Biochemist: The target is mitochondrial Cx9C motif-containing protein 4 from Schizosaccharomyces pombe: MVDCQKEACNLQSCIQRNQYNQGNCEKFVNDLLLCCKRWYDKNSLTGNEAPHTCPELKPLLRQLSSRNLT

The starting antibody Fv, numbered sequentially along each chain, is: VH: QVQLVQSGAEVKKPGASVKVSCKGSGYTFTVAIIHWVRQAPGQRLEWIGEIFPANGIARYNQKFKGRVTLTVDISASTAYMELSSLRSEDTAVYYCARGNFFTPEKAIWGQGTLVTVSS VL: DVVMTQSPLSLPVTPGEPASISCRSSQSLLDSEGLPNLNWYLQKPGQSPQLLIYGISNRRSGVPDRFSGSGSGTDFTLKISRVEAEDVGVYYCMQSLGGLRTFGQGTKVEIK

Structural biologist: All structures and outcomes here are computed predictions, untested by experiment.

Biochemist: Would you keep or drop the heavy T30E+I57N+K106Y mutant?

Structural biologist: Either way; predicted binding hardly shifts, so the starting design stays. In CDR-H3, heavy Lys106 hydrogen-bonds to the backbone of target Pro51 and Cys54, and tyrosine retains the Cys54 bond. Heavy Asn57 only grazes target Gln16, and heavy Glu30 makes no lasting contact.

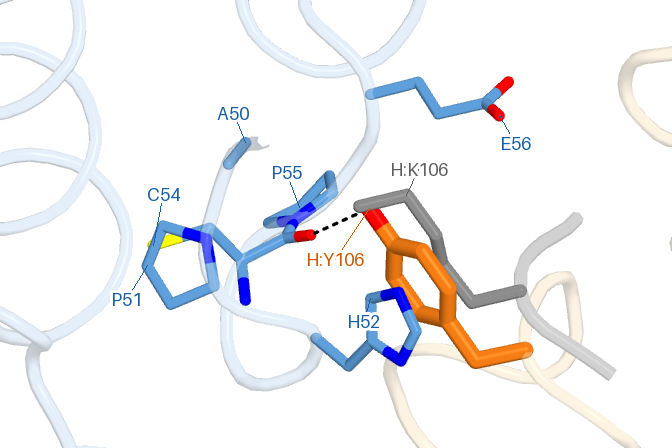
Heavy K106Y beside target Pro51, His52 and Cys54, with the old side chain gray, the new one orange and target residues blue. The close-ups each come from a single predicted structure, whose polar contacts are dashed; the description keeps to bonds found in a majority of the models.

Biochemist: Is complex formation favoured or disfavoured by heavy I33Y+R59V+E105I?

Structural biologist: Disfavoured, in the prediction. Heavy Tyr33 gains a hydrogen bond to target Gln12, and heavy Val59 still meets target Tyr20. But heavy Ile105 loses glutamate's bond to the target Glu56 backbone, and the pose shifts. No swap can be blamed alone.

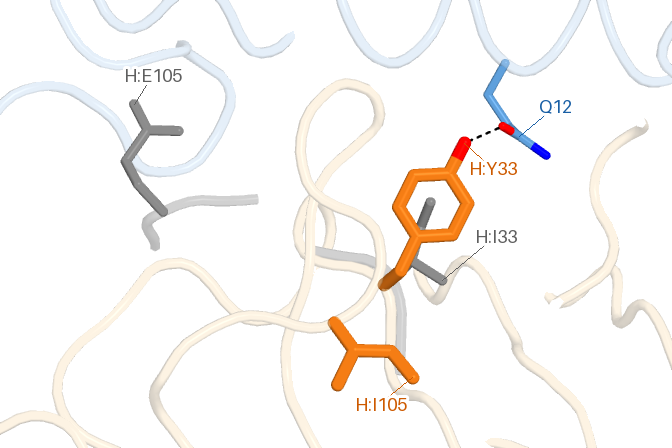
Heavy E105I+I33Y with target Gln12, the old binder overlaid on the new pose.

Biochemist: Does heavy K106I make this a weaker binder?

Structural biologist: Yes, it is predicted to be far weaker, with no reliable placement on the target. Isoleucine's side chain cannot donate the hydrogen bond that both lysine and tyrosine offer the target Cys54 backbone, which may be the reason.

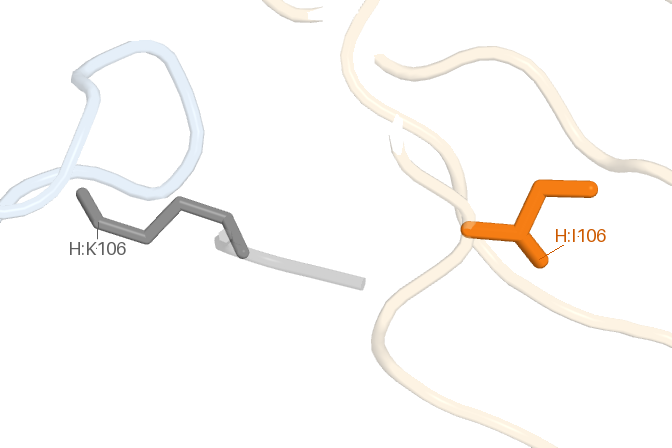
Heavy K106I, the old binder overlaid on the new pose.

Biochemist: After heavy F52T+N55H with light E33K+G99Y, does the binder attach better?

Structural biologist: No, it is expected to attach far less well, and its position is uncertain. Beforehand, CDR-H2 rests heavy Phe52 against target Cys9 and Gln12 and bonds heavy Asn55 to target Gln16. Disturbing that hold on the helix could be costly, though the light swaps may contribute.

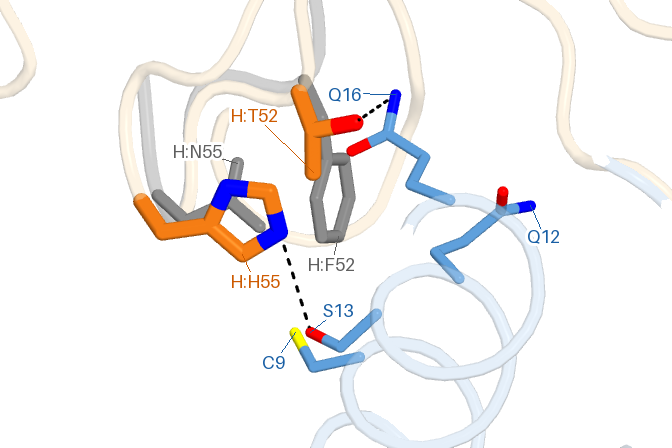
Heavy F52T+N55H beside target Cys9, Gln12 and Gln16.

Biochemist: How would you characterise the impact of light G99L on the bound state?

Structural biologist: Its modelled stability is essentially unaltered, so the swap is left behind. Leucine in CDR-L3 leans on target Tyr20, which glycine only brushes, but the added contact brings no net benefit.

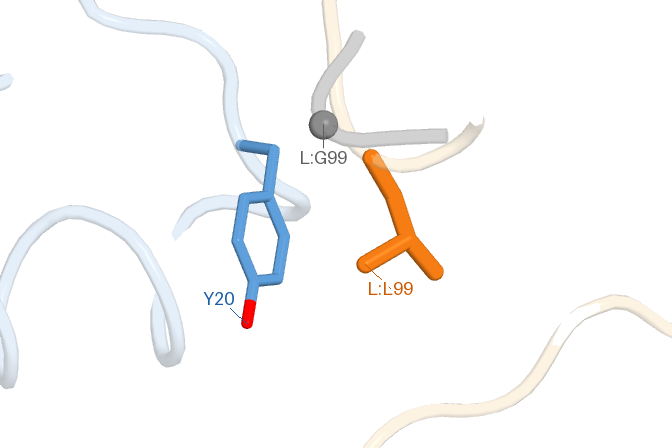
Light G99L beside target Tyr20.

Biochemist: Evaluate heavy T103W: better binder, worse binder, or equivalent?

Structural biologist: A worse binder, as modelled. This CDR-H3 tryptophan reaches target Leu32 and Leu33, and trades threonine's bond to the target His52 backbone for one to Thr53. Bonds from heavy Glu50 to target Tyr20 and heavy Lys106 to target Pro51 disappear, suggesting that so large a ring unsettles the fit elsewhere.

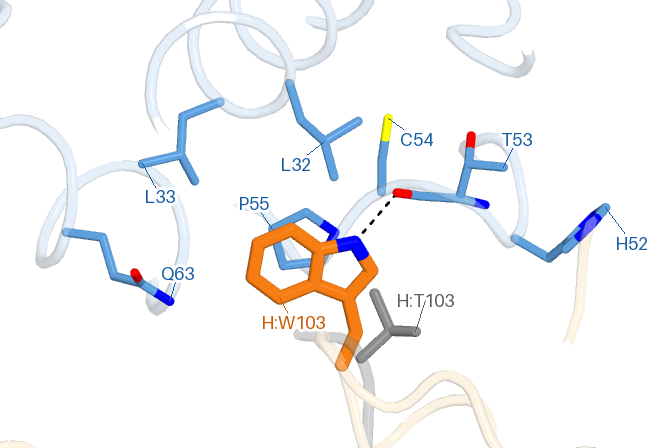
Heavy T103W among target Leu32, Leu33, His52 and Thr53.

Biochemist: Would you keep or drop heavy R59W?

Structural biologist: Drop it; predicted binding suffers greatly, and no dependable complex emerges. Heavy Arg59 in CDR-H2 lies against target Tyr20, where a rigid indole may not fit as a flexible chain does.

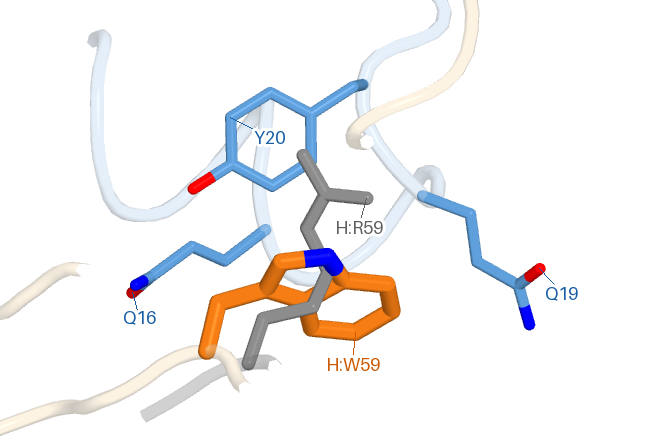
Heavy R59W near target Gln16, Gln19 and Tyr20.

Biochemist: Is complex formation favoured or disfavoured by heavy E105R?

Structural biologist: Strongly disfavoured in the prediction, with no trustworthy structure to inspect. Heavy Glu105 in CDR-H3 hydrogen-bonds to the target Glu56 backbone, presumably as an acceptor, a role arginine's side chain cannot fill.

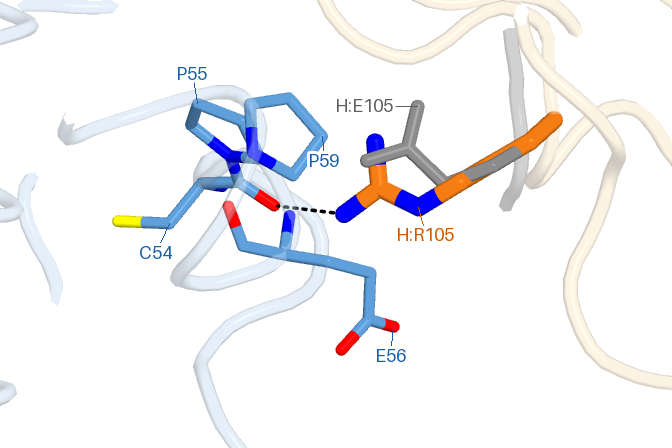
Heavy E105R near target Pro55, Glu56 and Pro59.

Biochemist: Does heavy K106R with light N58Y+R60K make a weaker binder?

Structural biologist: Not weaker; predicted to be far stronger, in fact, and this becomes the best design so far. Heavy Arg106 bonds to target Tyr40 and the backbone of Cys54 and Pro55, plausibly because guanidinium spreads its donors more widely than lysine does. In CDR-L2, light Tyr58 lies against target Arg62, replacing asparagine's hydrogen bond, while light Lys60 has no stable partner. The gain belongs to the swaps as a group.

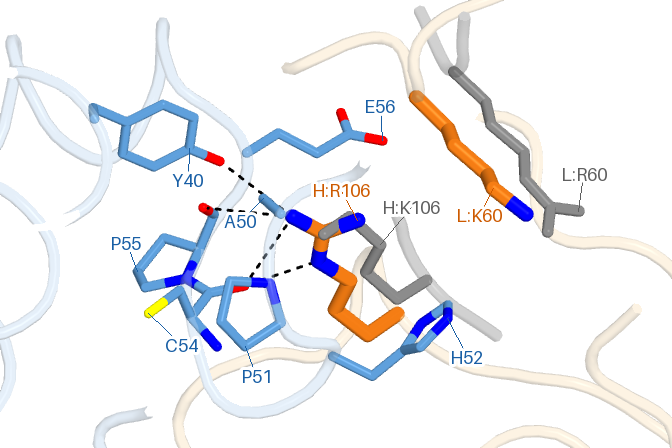
Heavy K106R and light R60K with target Tyr40, Cys54, Pro55 and Glu56.

Biochemist: After heavy Y27S+T103Y with light L35D+S61R, does it attach better than the best design so far?

Structural biologist: No, about as before in the prediction, so these swaps are not carried forward. Heavy Tyr103 reaches target Leu32, the heavy Ser27 backbone bonds to target Gln5, and light Arg61 forms a salt bridge with target Glu56. Light Asp35 is peripheral. Losses, including the bond from heavy Glu50 to target Tyr20, may offset the gains.

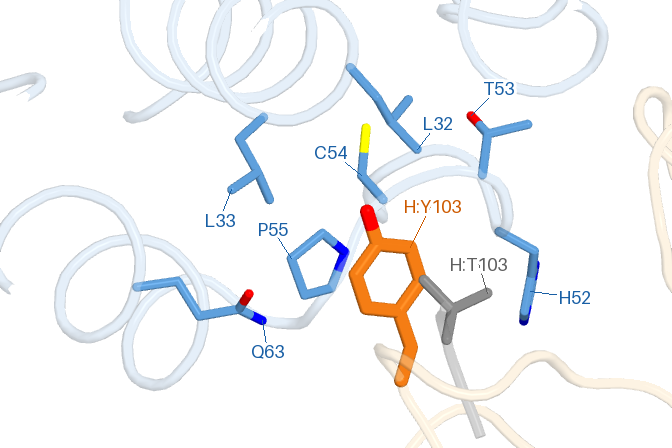
Heavy T103Y among target Leu32, Thr53, Cys54 and Pro55.

Biochemist: How does light S61Y affect the bound state?

Structural biologist: The modelled bound state is slightly stabilised, making this the best design so far. Position 61, in CDR-L2, still bonds to target Glu56, now through its own backbone, and light Tyr54 gains a bond to that glutamate too. The benefit may therefore be indirect.

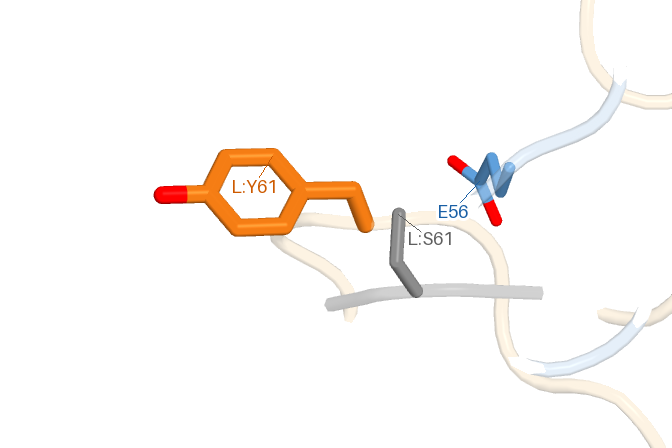
Light S61Y beside target Glu56.

Biochemist: Evaluate heavy N100T+E105D+R106K with light Y58D: better, worse, or equivalent?

Structural biologist: A far worse binder, by prediction. Heavy Asp105 loses hold of target Glu56, perhaps because it is too short, and heavy Lys106 lacks arginine's bonds to target Tyr40 and Pro55. Heavy Thr100 meets target His52 instead of Gln12. New salt bridges, from heavy Lys106 to target Glu56 and light Asp58 to target Arg62, do not rescue the mutant.

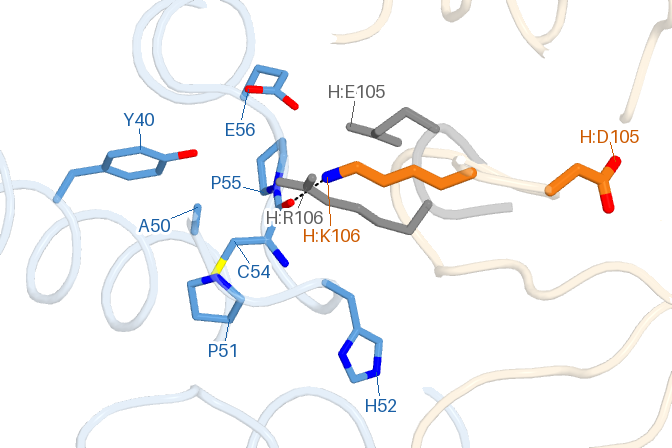
Heavy R106K+E105D near target Tyr40, Cys54, Pro55 and Glu56.

Biochemist: Would you keep or drop heavy I33F+N100L+F101Y with light E33L?

Structural biologist: Keep it; predicted binding improves slightly, and it becomes the best design so far. Heavy Phe33 in CDR-H1 meets target Gln16 and Tyr20 instead of Gln12. In CDR-H3, heavy Leu100 adds target Thr53, while heavy Tyr101 preserves phenylalanine's contacts. Light Leu33 in CDR-L1 nestles against target Gln22, Gly23 and Glu26, removing a negative charge near Glu26. Less repulsion and better packing could both help, but neither is isolated.

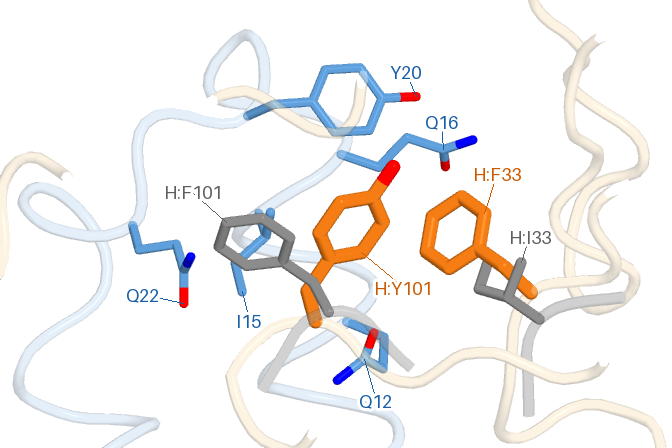
Heavy F101Y+I33F beside target Gln12, Ile15, Gln16 and Tyr20.

Biochemist: Is complex formation favoured or disfavoured by heavy R98N+L100Y+Y101I+R106W?

Structural biologist: Heavily disfavoured, as computed, with no convincing binding position. These CDR-H3 swaps replace the arginines holding target His52 and Cys54 along with the residues lying against target Gln12 and Ile15. Which matters most is unclear.

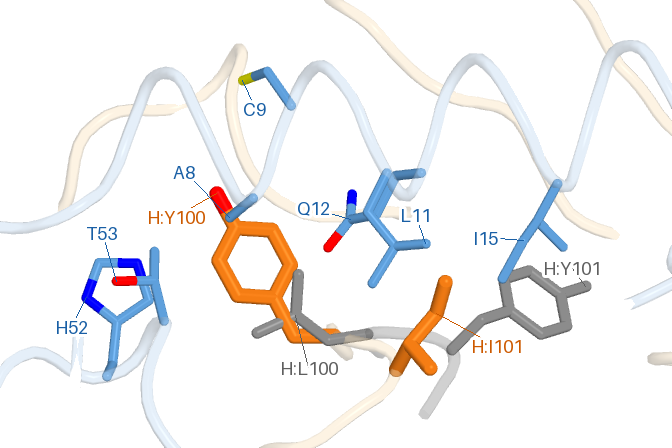
Heavy L100Y+Y101I near target Gln12, Ile15 and Thr53.

Biochemist: Does heavy F33N+L100A+T103V with light K60R weaken the binder?

Structural biologist: Yes, it is expected to be weaker. Heavy Asn33 gives up the ring's contacts with target Gln16 and Tyr20, and heavy Ala100 no longer reaches target Gln12 or Thr53. Heavy Val103 still meets target Pro55, and light Arg60 has no lasting contact, so lost packing at heavy 33 and 100 is a plausible cause.

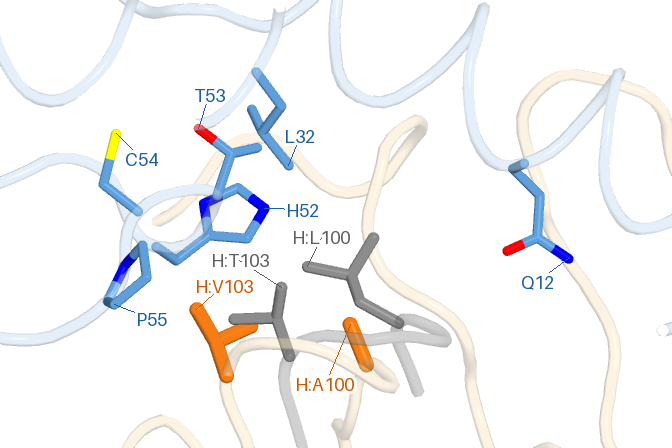
Heavy T103V+L100A near target Gln12, Thr53, Cys54 and Pro55.

Biochemist: After heavy R59V+L100A with light Y58V, does it attach better?

Structural biologist: No, far less well in the prediction. Light Tyr58 lies along target Lys58 and Pro59 and bonds to Arg62, whereas valine merely skims Pro59. Heavy Ala100 again sheds packing, although heavy Val59 stays against target Tyr20. The smaller side chains probably cover too little surface between them.

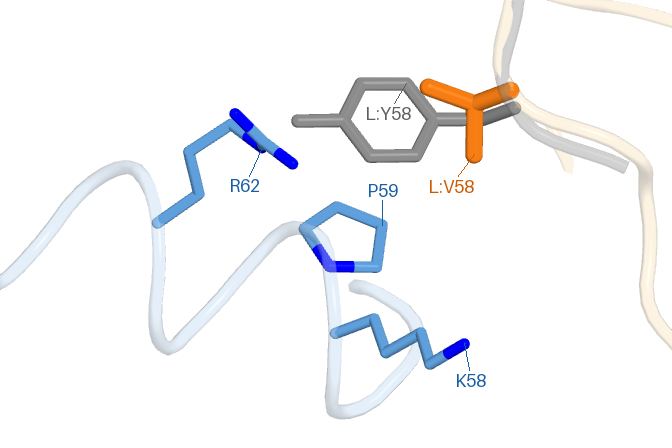
Light Y58V beside target Lys58, Pro59 and Arg62.

Biochemist: Which design is best overall?

Structural biologist: The one carrying heavy I33F+N100L+F101Y+K106R and light E33L+N58Y+R60K+S61Y. It is predicted to bind far better than the start, with a confidently modelled interface.

Its sequence is: VH: QVQLVQSGAEVKKPGASVKVSCKGSGYTFTVAFIHWVRQAPGQRLEWIGEIFPANGIARYNQKFKGRVTLTVDISASTAYMELSSLRSEDTAVYYCARGLYFTPERAIWGQGTLVTVSS VL: DVVMTQSPLSLPVTPGEPASISCRSSQSLLDSLGLPNLNWYLQKPGQSPQLLIYGISYRKYGVPDRFSGSGSGTDFTLKISRVEAEDVGVYYCMQSLGGLRTFGQGTKVEIK

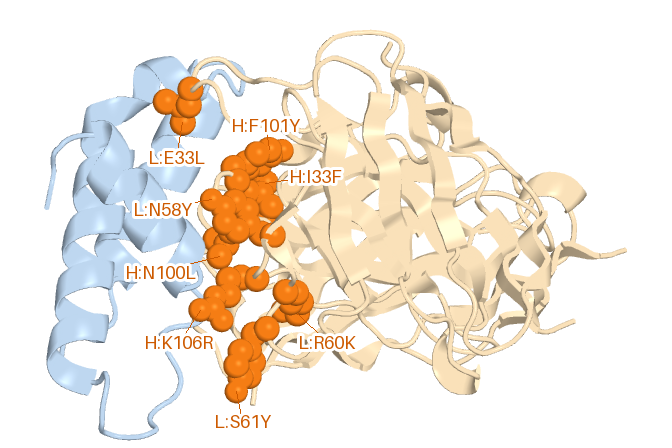
The whole final complex, with the target pale blue, the binder pale orange and side chains that differ from the start as orange spheres.

Biochemist: What does this target want from a binder?

Structural biologist: The predictions favour a CDR-H3 that hydrogen-bonds to the backbone of the target loop from His52 to Glu56. That means a long donor at heavy 106, arginine in the best design, and glutamate at heavy 105, accompanied by heavy Arg98. Isoleucine at 106 or arginine at 105 is very costly even alone.

On the target's helices, they favour substantial hydrophobic or aromatic side chains: heavy Phe33, Phe52, Leu100 and Tyr101 around target Gln12 to Tyr20, light Leu33 near target Glu26, and light Tyr58 against target Pro59 and Arg62. Those preferences rest on combined swaps, so each is less certain. Heavy Phe102, never varied, sits against target Leu11, Val29 and Leu33, while heavy Glu50 and Arg59 hold target Tyr20.

The predictions argue against tryptophan at heavy 59 or 103, and against shrinking several packing residues together. An extra contact or salt bridge is no assurance of improvement when existing interactions are lost along the way.